User: The target is a MarR family transcriptional regulator from Streptomyces. Its site mixes charged arginines and small hydroxyl side chains with prolines and aromatic rings, so a binder has to cover nonpolar surface without stranding polar groups away from water. How does this 93-residue minibinder approach that problem?

Target sequence: MTLMETPQTPGGEETLTIPKLAARAGVSRTLVHRLATNPAEGWPAPRFRPGSSRPEYPVAWFDTYWAQRQARITQGRCTDLQRGPDGA

Starting binder: SFDRMFDEVFALFPDDEDIDSFYHLFLIAENIKANGGKSGAAESLRNIPKSEIRRILKRVREKARIKMKKAGEEELLSSFLRLVDDFERDVLQ

This is the structural model for those sequences.
């Protein structure tokens, strides 16, 4: 049949854990954890697979969020995470 | 300060579900404190069964003792366990 790597959510919405989202974006998992837990960043409520304590988040939502965040960084507005340009 | 500790912890636990879950919960608690105890972050913690949080903390302590002692990281272990104890007091009290 088809390749079924997607999450168990009805309607086919794919979710990933924070380490996998971090790998997808090419950044550290600690950065993504900090963003996901900061109320100012507007992340959706976490979802959990049966039997797991690991939060997962919709991939489509994350991709949009990440593109918008990169646009804000390009404008120089995200100072609390500005370690990369000078201090990385 | 906590950023450097967790960098060291994740170096020892690169793919551990319990350590990852604890870090996530720890950050929620830190954001609540930074915002004066208010907000939807507080609701996120209250919606997790306390028994599940206790279970995560038990596993996290067990794993840290084993791996950090084996790596000779006694000071990291002491600091990390105190952080876990502080979290438990703040969240489960």
């Amino acid at each position: 049949m088809t390749l079924m790597e997607t999450p168990q959510t009805p309607g086919g919405e794919e979710t990933l854990t924070i380490p996998k989202l971090a790998a997808r974006a090419g950044v550290s998992r600690t950065l993504v954890h900090r963003l996901a837990t900061n109320p100012a960043e507007g992340w959706p409520a976490p979802r959990f697979r049966p039997g797991s304590s690991r939060p997962e988040y919709p991939v489509a939502w994350f991709d949009t969020y990440w593109a918008q965040r990169q646009a804000r960084i390009t404008q120089g507005r995200c100072t609390d995470l500005q370690r990369g340009p000078d201090g990385a | 300060s906590f950023d450097r500790m967790f960098d060291e912890v994740f170096a020892l636990f690169p793919d551990d579900e319990d350590i990852d879950s604890f870090y996530h919960l720890f950050l929620i608690a830190e954001n609540i404190k930074a915002n004066g105890g208010k907000s939807g972050a507080a609701e996120s913690l209250r919606n997790i069964p306390k028994s599940e949080i206790r279970r995560i903390l038990k596993r996290v302590r067990e794993k840290a003792r084993i791996k950090m002692k084996k790596a000779g990281e006694e000071e990291l272990l002491s600091s990390f366990l105190r952080l876990v104890d502080d979290f438990e007091r703040d969240v489960l009290q």

Reply: Mostly through its second helix, where D20, Y23, H24 and L27 gather around target H33. Nearby, binder D3 and D15 form salt bridges with target R34 and R54, respectively. Every structure and effect on binding described here is computed rather than measured.

User: Does replacing H with Q at binder position 24 weaken the hold on the target?

Reply: Yes, the predicted hold is reduced. H24, in helix 2, hydrogen bonds to target H33 and Y57 and rests against H33, T37 and P55. Glutamine can hydrogen bond too, but lacks the flat ring. That may be the cost, though the mutant has no reliable pose to inspect. The start remains the running best.

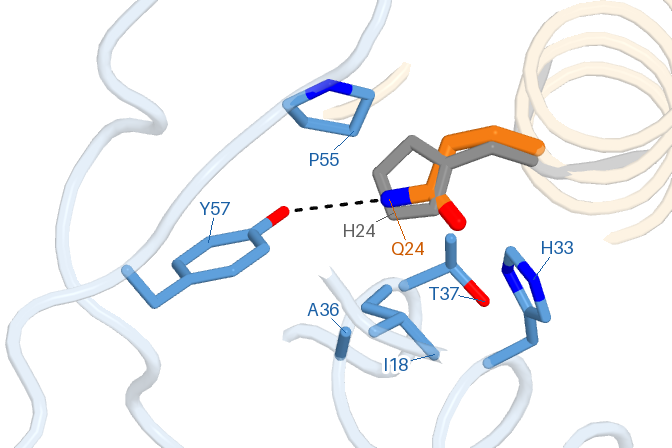
H to Q at position 24, with the old side chain gray, the new one orange and target residues, including H33, P55 and Y57, blue. The close-ups each come from a single predicted structure, whose polar contacts are dashed; the text follows the consensus of the predictions, so the two can differ.

User: Is H to Q at position 24 together with L to E at position 27 an improvement?

Reply: No, a large predicted regression. L27, also in helix 2, lies against target H33, R34 and T37. The new pose is uncertain, but the pair fares worse than Q24 alone, suggesting that a carboxylate is a poor substitute for leucine's nonpolar surface.

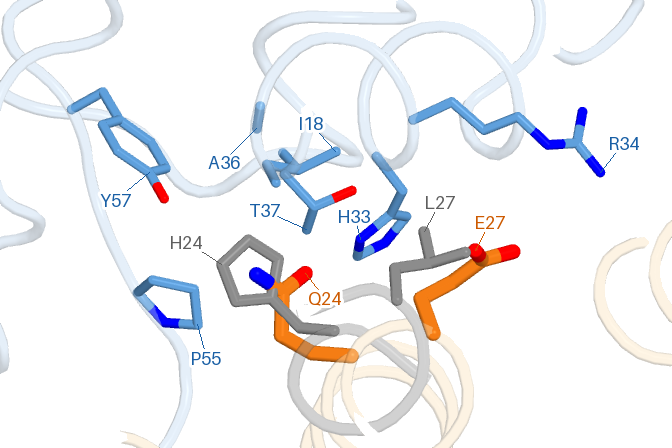
H to Q at position 24 and L to E at position 27, near target H33, R34, T37 and Y57.

User: How does E to N at position 17 with N to L at position 31 look for binding?

Reply: Poor; modelled binding deteriorates. At opposite ends of helix 2, E17 hydrogen bonds to target S52 and N31 to the backbone of target T37. Asparagine shortens the first side chain, and leucine removes the second's polar group. Either could matter, and the mutant cannot be placed with confidence.

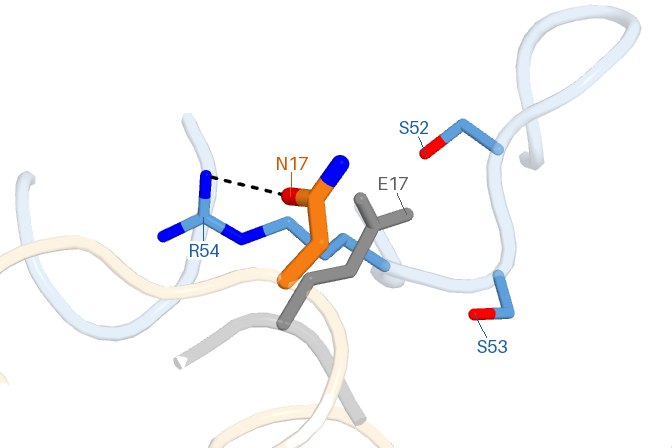
E to N at position 17, beside target S52, S53 and R54.

User: Describe how the mutant with F to M at position 6 and G to P at position 40 compares with the running best.

Reply: It is predicted to bind far more tightly. Neither old residue has a lasting target contact. Now M6, in helix 1, grazes target T30, while P40, in helix 3, sits against target A45. Binder D3, F10 and H24 also gain packing with target T30, H33 and I18, respectively, though F10 leaves T30. Proline may add nonpolar contact while stiffening the backbone, but the credit cannot be divided. Both replacements carry forward.

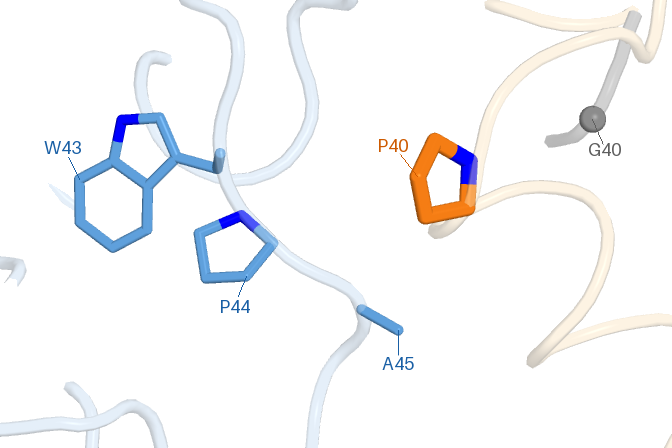
G to P at position 40, with the old binder laid onto the new pose near target W43, P44 and A45.

User: Is binding lower or higher after F to W at position 13 and D to Q at position 20?

Reply: Much lower, by prediction. The backbone of loop residue F13 hydrogen bonds to target R29, whereas W13 keeps no consistent contact. Q20 still lies against target P19 and R54 but, being neutral, loses aspartate's salt bridge to R54. Both losses may contribute.

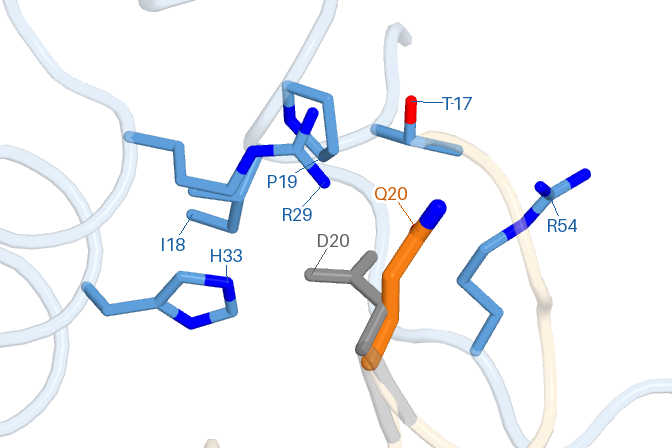
D to Q at position 20, among target P19, R29, H33 and R54.

User: Would the mutant with F to E at position 10 outcompete the running best?

Reply: No, it is expected to lose badly. F10, in helix 1, covers target R29 and H33. Glutamate gains a salt bridge to R29 but gives up H33, and binder H24 loses its hydrogen bond and packing with that histidine too. The new charge pair apparently cannot repay the disruption.

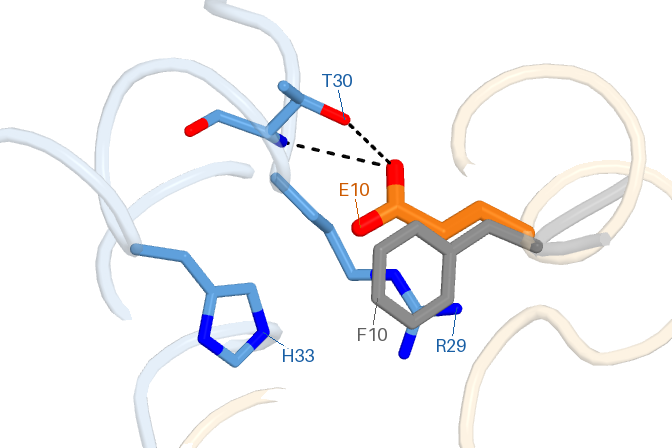
F to E at position 10, facing target R29, T30 and H33.

User: Do L to W at position 27 and E to H at position 52 loosen the binder's grip?

Reply: Yes, the computed grip is much weaker. W27 keeps leucine's contacts with target R34 and T37 but loses H33, perhaps because the bulky ring fits differently. Position 52, in helix 4, only brushes target S53 with either side chain. That points toward W27 without isolating it.

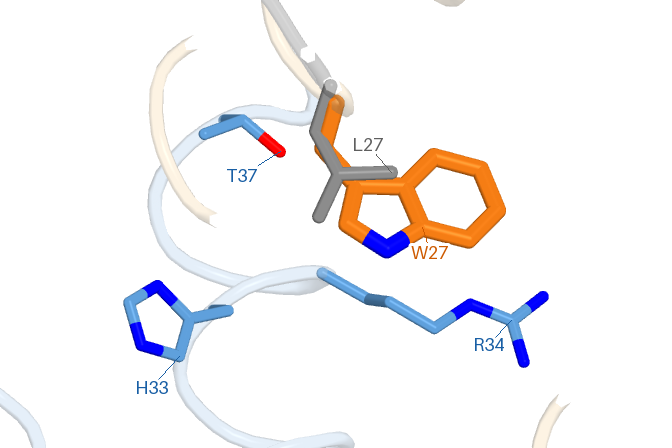
L to W at position 27, beside target H33, R34 and T37.

User: Do F to L at position 2 and S to T at position 44 improve binding?

Reply: Yes, a predicted improvement, and both join the running best. Position 2, in helix 1, skims target R34 before and after. In helix 3, T44 meets target P46 and F48 just as serine does. Its extra methyl group may suit those nonpolar rings, but the unchanged contacts do not reveal which replacement helps.

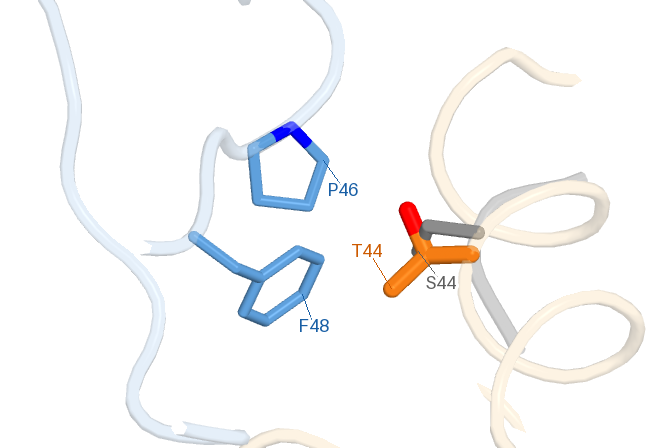
S to T at position 44, next to target P46 and F48.

User: How does D to Y at position 20 look?

Reply: Very poor; predicted binding falls sharply. In the running best, D20 fits against target P19 and R54, hydrogen bonds to H33 and pairs with R54's charge. Tyrosine removes the negative charge and adds considerable bulk. With no trustworthy pose, both remain possible causes.

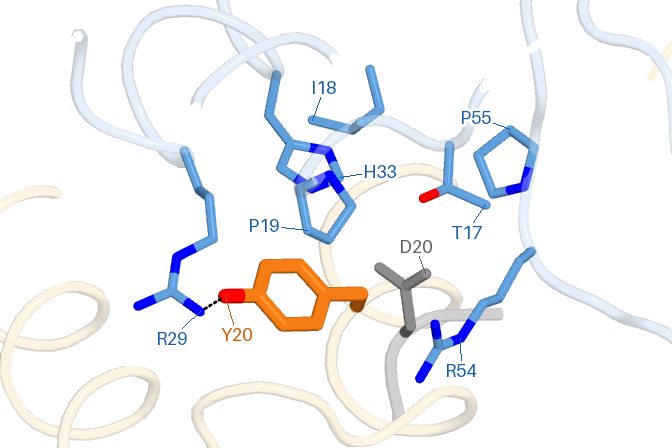
D to Y at position 20, among target P19, R29, H33 and R54.

User: Describe binding with I to M at position 48, relative to the running best.

Reply: It is modelled as tighter, so M48 is kept. Neither side chain at this loop position touches the target consistently, and the contacts leave the gain unexplained.

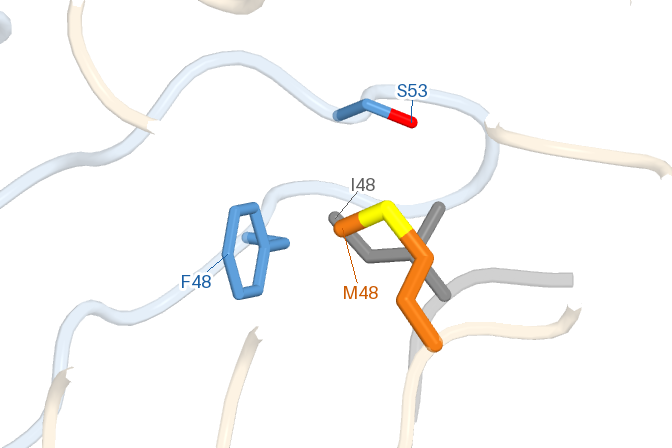
I to M at position 48, with target F48 and S53.

User: Is binding lower or higher after H to T at position 24?

Reply: Far lower in the prediction. Threonine retains a hydrogen bond to target H33 and contact with P55, but loses the bond to Y57 and the packing against I18, H33, T37 and Y57. Since glutamine also falls short, this pocket seems to need histidine's combination of ring surface and polar nitrogens.

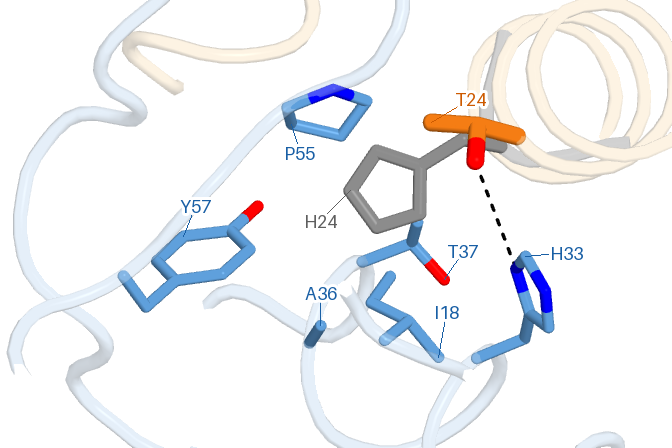
H to T at position 24, surrounded by target I18, H33, T37, P55 and Y57.

User: Would a mutant with E to D at position 17 and N to Y at position 31 outcompete the running best?

Reply: No, it is predicted to lose by a wide margin. D17 gains a salt bridge to target R54 but drops the hydrogen bond to S52. Y31 still leans on target P39 but has no bond to the T37 backbone. Those two hydrogen bonds may be valuable, though their effects are not separated.

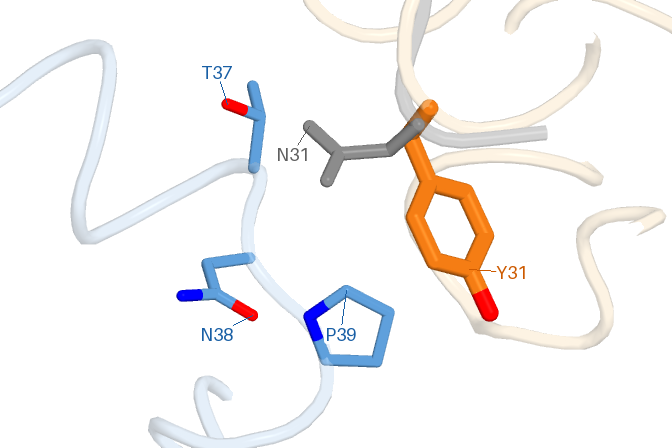
N to Y at position 31, near target T37, N38 and P39.

User: Does T to R at position 44 reduce the hold?

Reply: Yes, the modelled hold weakens. Threonine touches both target P46 and F48, while arginine keeps only F48. A compact side chain, whether serine or threonine, seems to fit this patch better than a long, charged one.

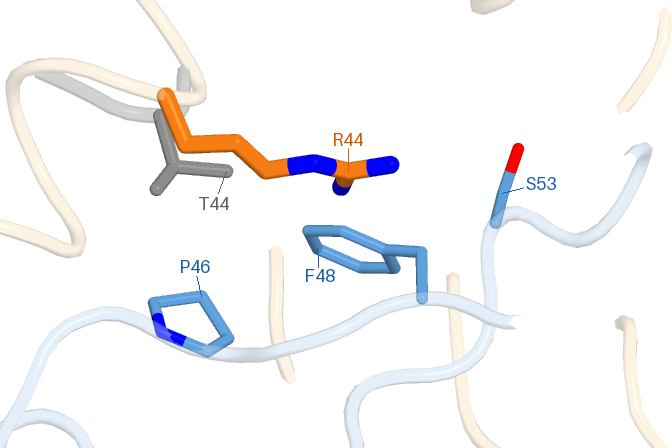
T to R at position 44, with target P46, F48 and S53.

User: Is M to S at position 6 with I to Y at position 56 an improvement?

Reply: No, a large computed regression. S6 loses methionine's light touch on target T30, while Y56, in helix 4, meets target S53 more fully than isoleucine. Binder E17 and D18 take over from D15 in pairing with target R54, and binder D7 and F13 lose hydrogen bonds to target T30 and R29. The rearrangement is too widespread to blame on one replacement.

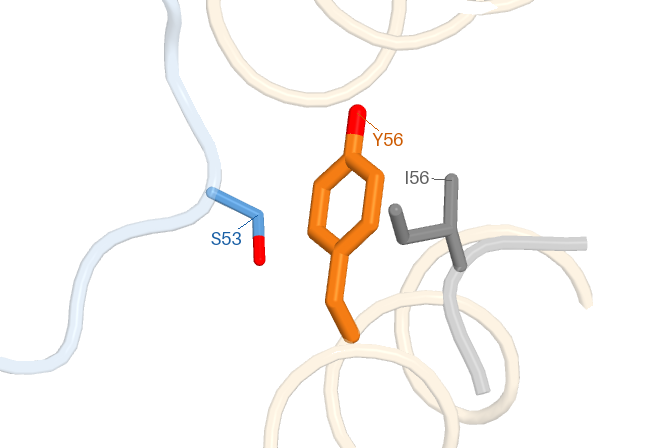
I to Y at position 56, beside target S53.

User: How does D to H at position 7 look for binding?

Reply: Unremarkable, with predicted binding about the same. This helix 1 position trades a hydrogen bond to target T30 for a glancing contact, so the bond appears dispensable. The running best keeps D7.

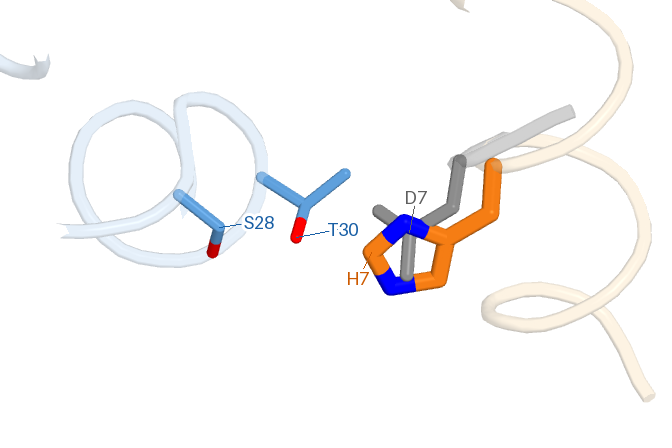
D to H at position 7, near target S28 and T30.

User: Describe how L to Q at position 27 compares with the running best.

Reply: The mutant is expected to bind more weakly. Leucine spans target H33, R34 and T37, while glutamine retains only T37. An added hydrogen bond from binder N31 to target T37 does not make up the difference. This single replacement supports a preference for a medium-sized nonpolar side chain, consistent with the glutamate and tryptophan mutants.

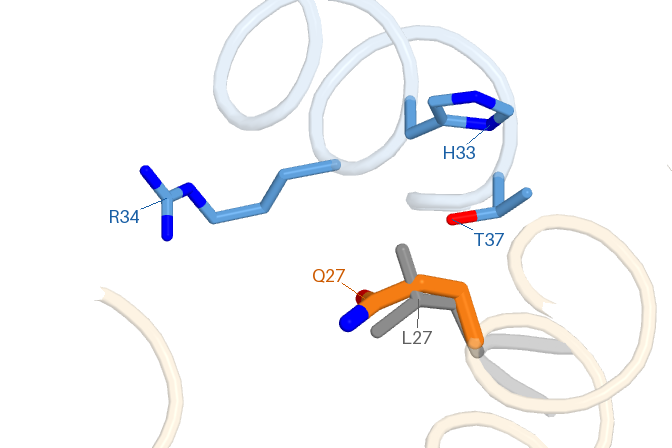
L to Q at position 27, facing target H33, R34 and T37.

User: Is binding lower or higher after D to P at position 3?

Reply: Neither; it is computed to be essentially the same. The salt bridge to target R34 disappears, and proline just grazes target T30. Salt bridges at an interface's edge often contribute little, and a helix's first turn can accommodate proline, which may explain the tolerance. D3 stays.

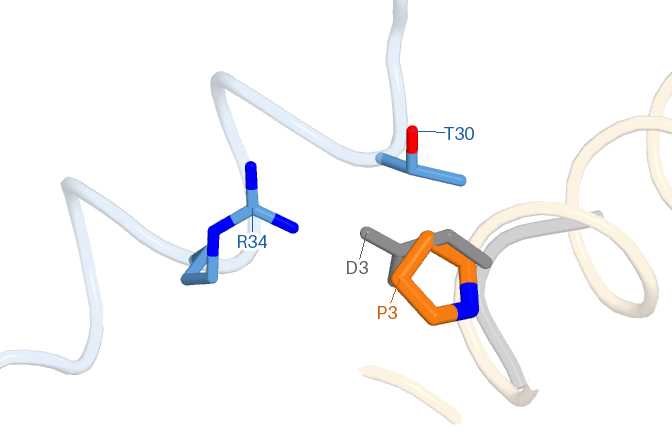
D to P at position 3, near target T30 and R34.

User: Would D to G at position 15 plus D to L at position 20 outcompete the running best?

Reply: No, the prediction puts it far behind. Loop residue D15 pairs with target R54, and D20 here pairs with both R29 and R54. All those salt bridges vanish. L20 does nestle against target P19, R29 and H33, but binder F10 loses its packing on the latter two. Nonpolar contact seems a poor exchange for the acids, although glycine could also loosen the loop.

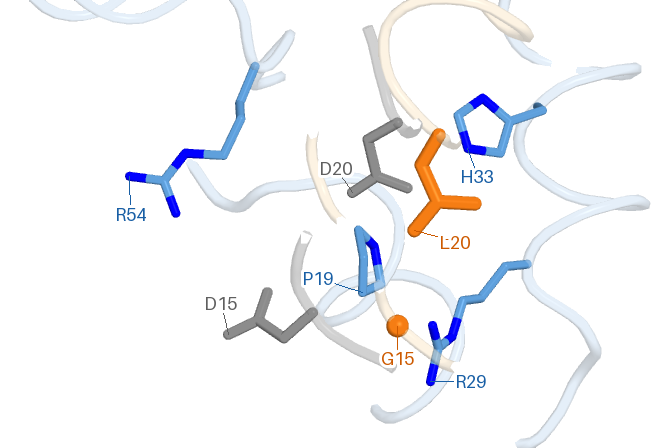
D to G at position 15 and D to L at position 20, with target P19, R29, H33 and R54.

User: Does F to Q at position 10 weaken the hold?

Reply: No, the predicted hold is about the same, and F10 stays. Phenylalanine lies across target R29, T30 and H33. Glutamine keeps the R29 packing, adds a backbone hydrogen bond there, and hydrogen bonds to T30 and H33. Set beside glutamate, which loses H33, this suggests that engaging that histidine matters more than having a ring.

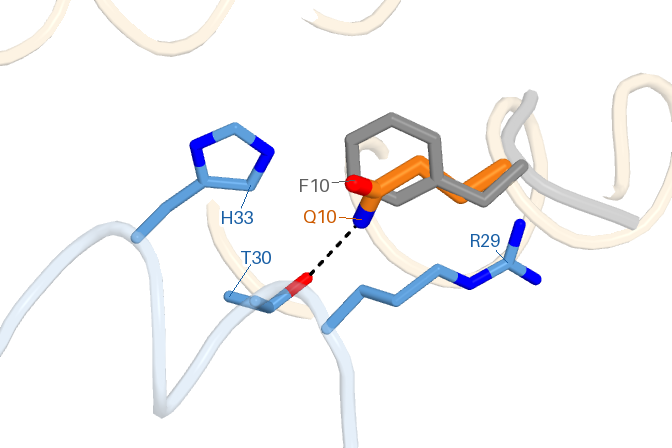
F to Q at position 10, facing target R29, T30 and H33.

User: Which design is best overall?

Reply: The one combining F to L at position 2, F to M at position 6, G to P at position 40, S to T at position 44 and I to M at position 48. It is predicted to bind far better than the start, with a confidently modelled interface.

Final binder: SLDRMMDEVFALFPDDEDIDSFYHLFLIAENIKANGGKSPAAETLRNMPKSEIRRILKRVREKARIKMKKAGEEELLSSFLRLVDDFERDVLQ

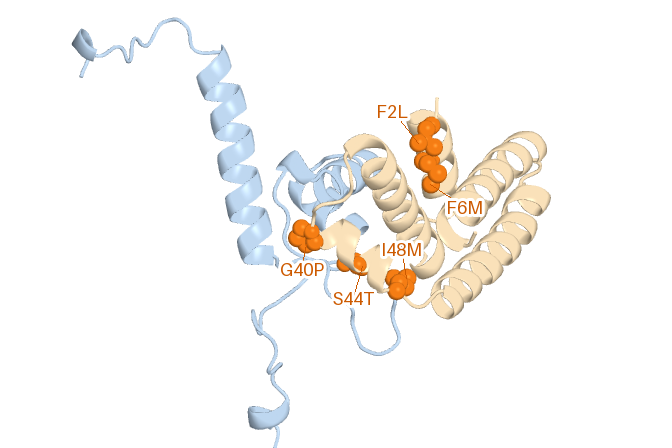
The whole final complex, with the target pale blue, the binder pale orange and side chains that differ from the start as orange spheres.

User: What does this target want from a binder?

Reply: The predictions favor an interface centered on helix 2: a small acid at position 20 for target R29 and R54, histidine at 24 to pack and hydrogen bond with target H33 and Y57, and leucine at 27 across target H33, R34 and T37. Binder D15, E17 and N31 supply surrounding polar contacts, although the evidence for them comes only from paired replacements.

In helix 3, they favor proline at 40 against target A45 and threonine at 44 against target P46 and F48. These share their credit with binder M6 and L2, respectively, while binder M48 helps without an evident contact. Position 10 accepts phenylalanine or glutamine, both of which reach target H33, and positions 3 and 7 show some freedom.

The predictions argue against giving up the acid at 20 or the ring at 24, placing polar or oversized side chains at 27, and putting glutamate at 10 or arginine at 44. Despite the target's arginines, they do not reward a new salt bridge that comes at the expense of existing packing and hydrogen bonds.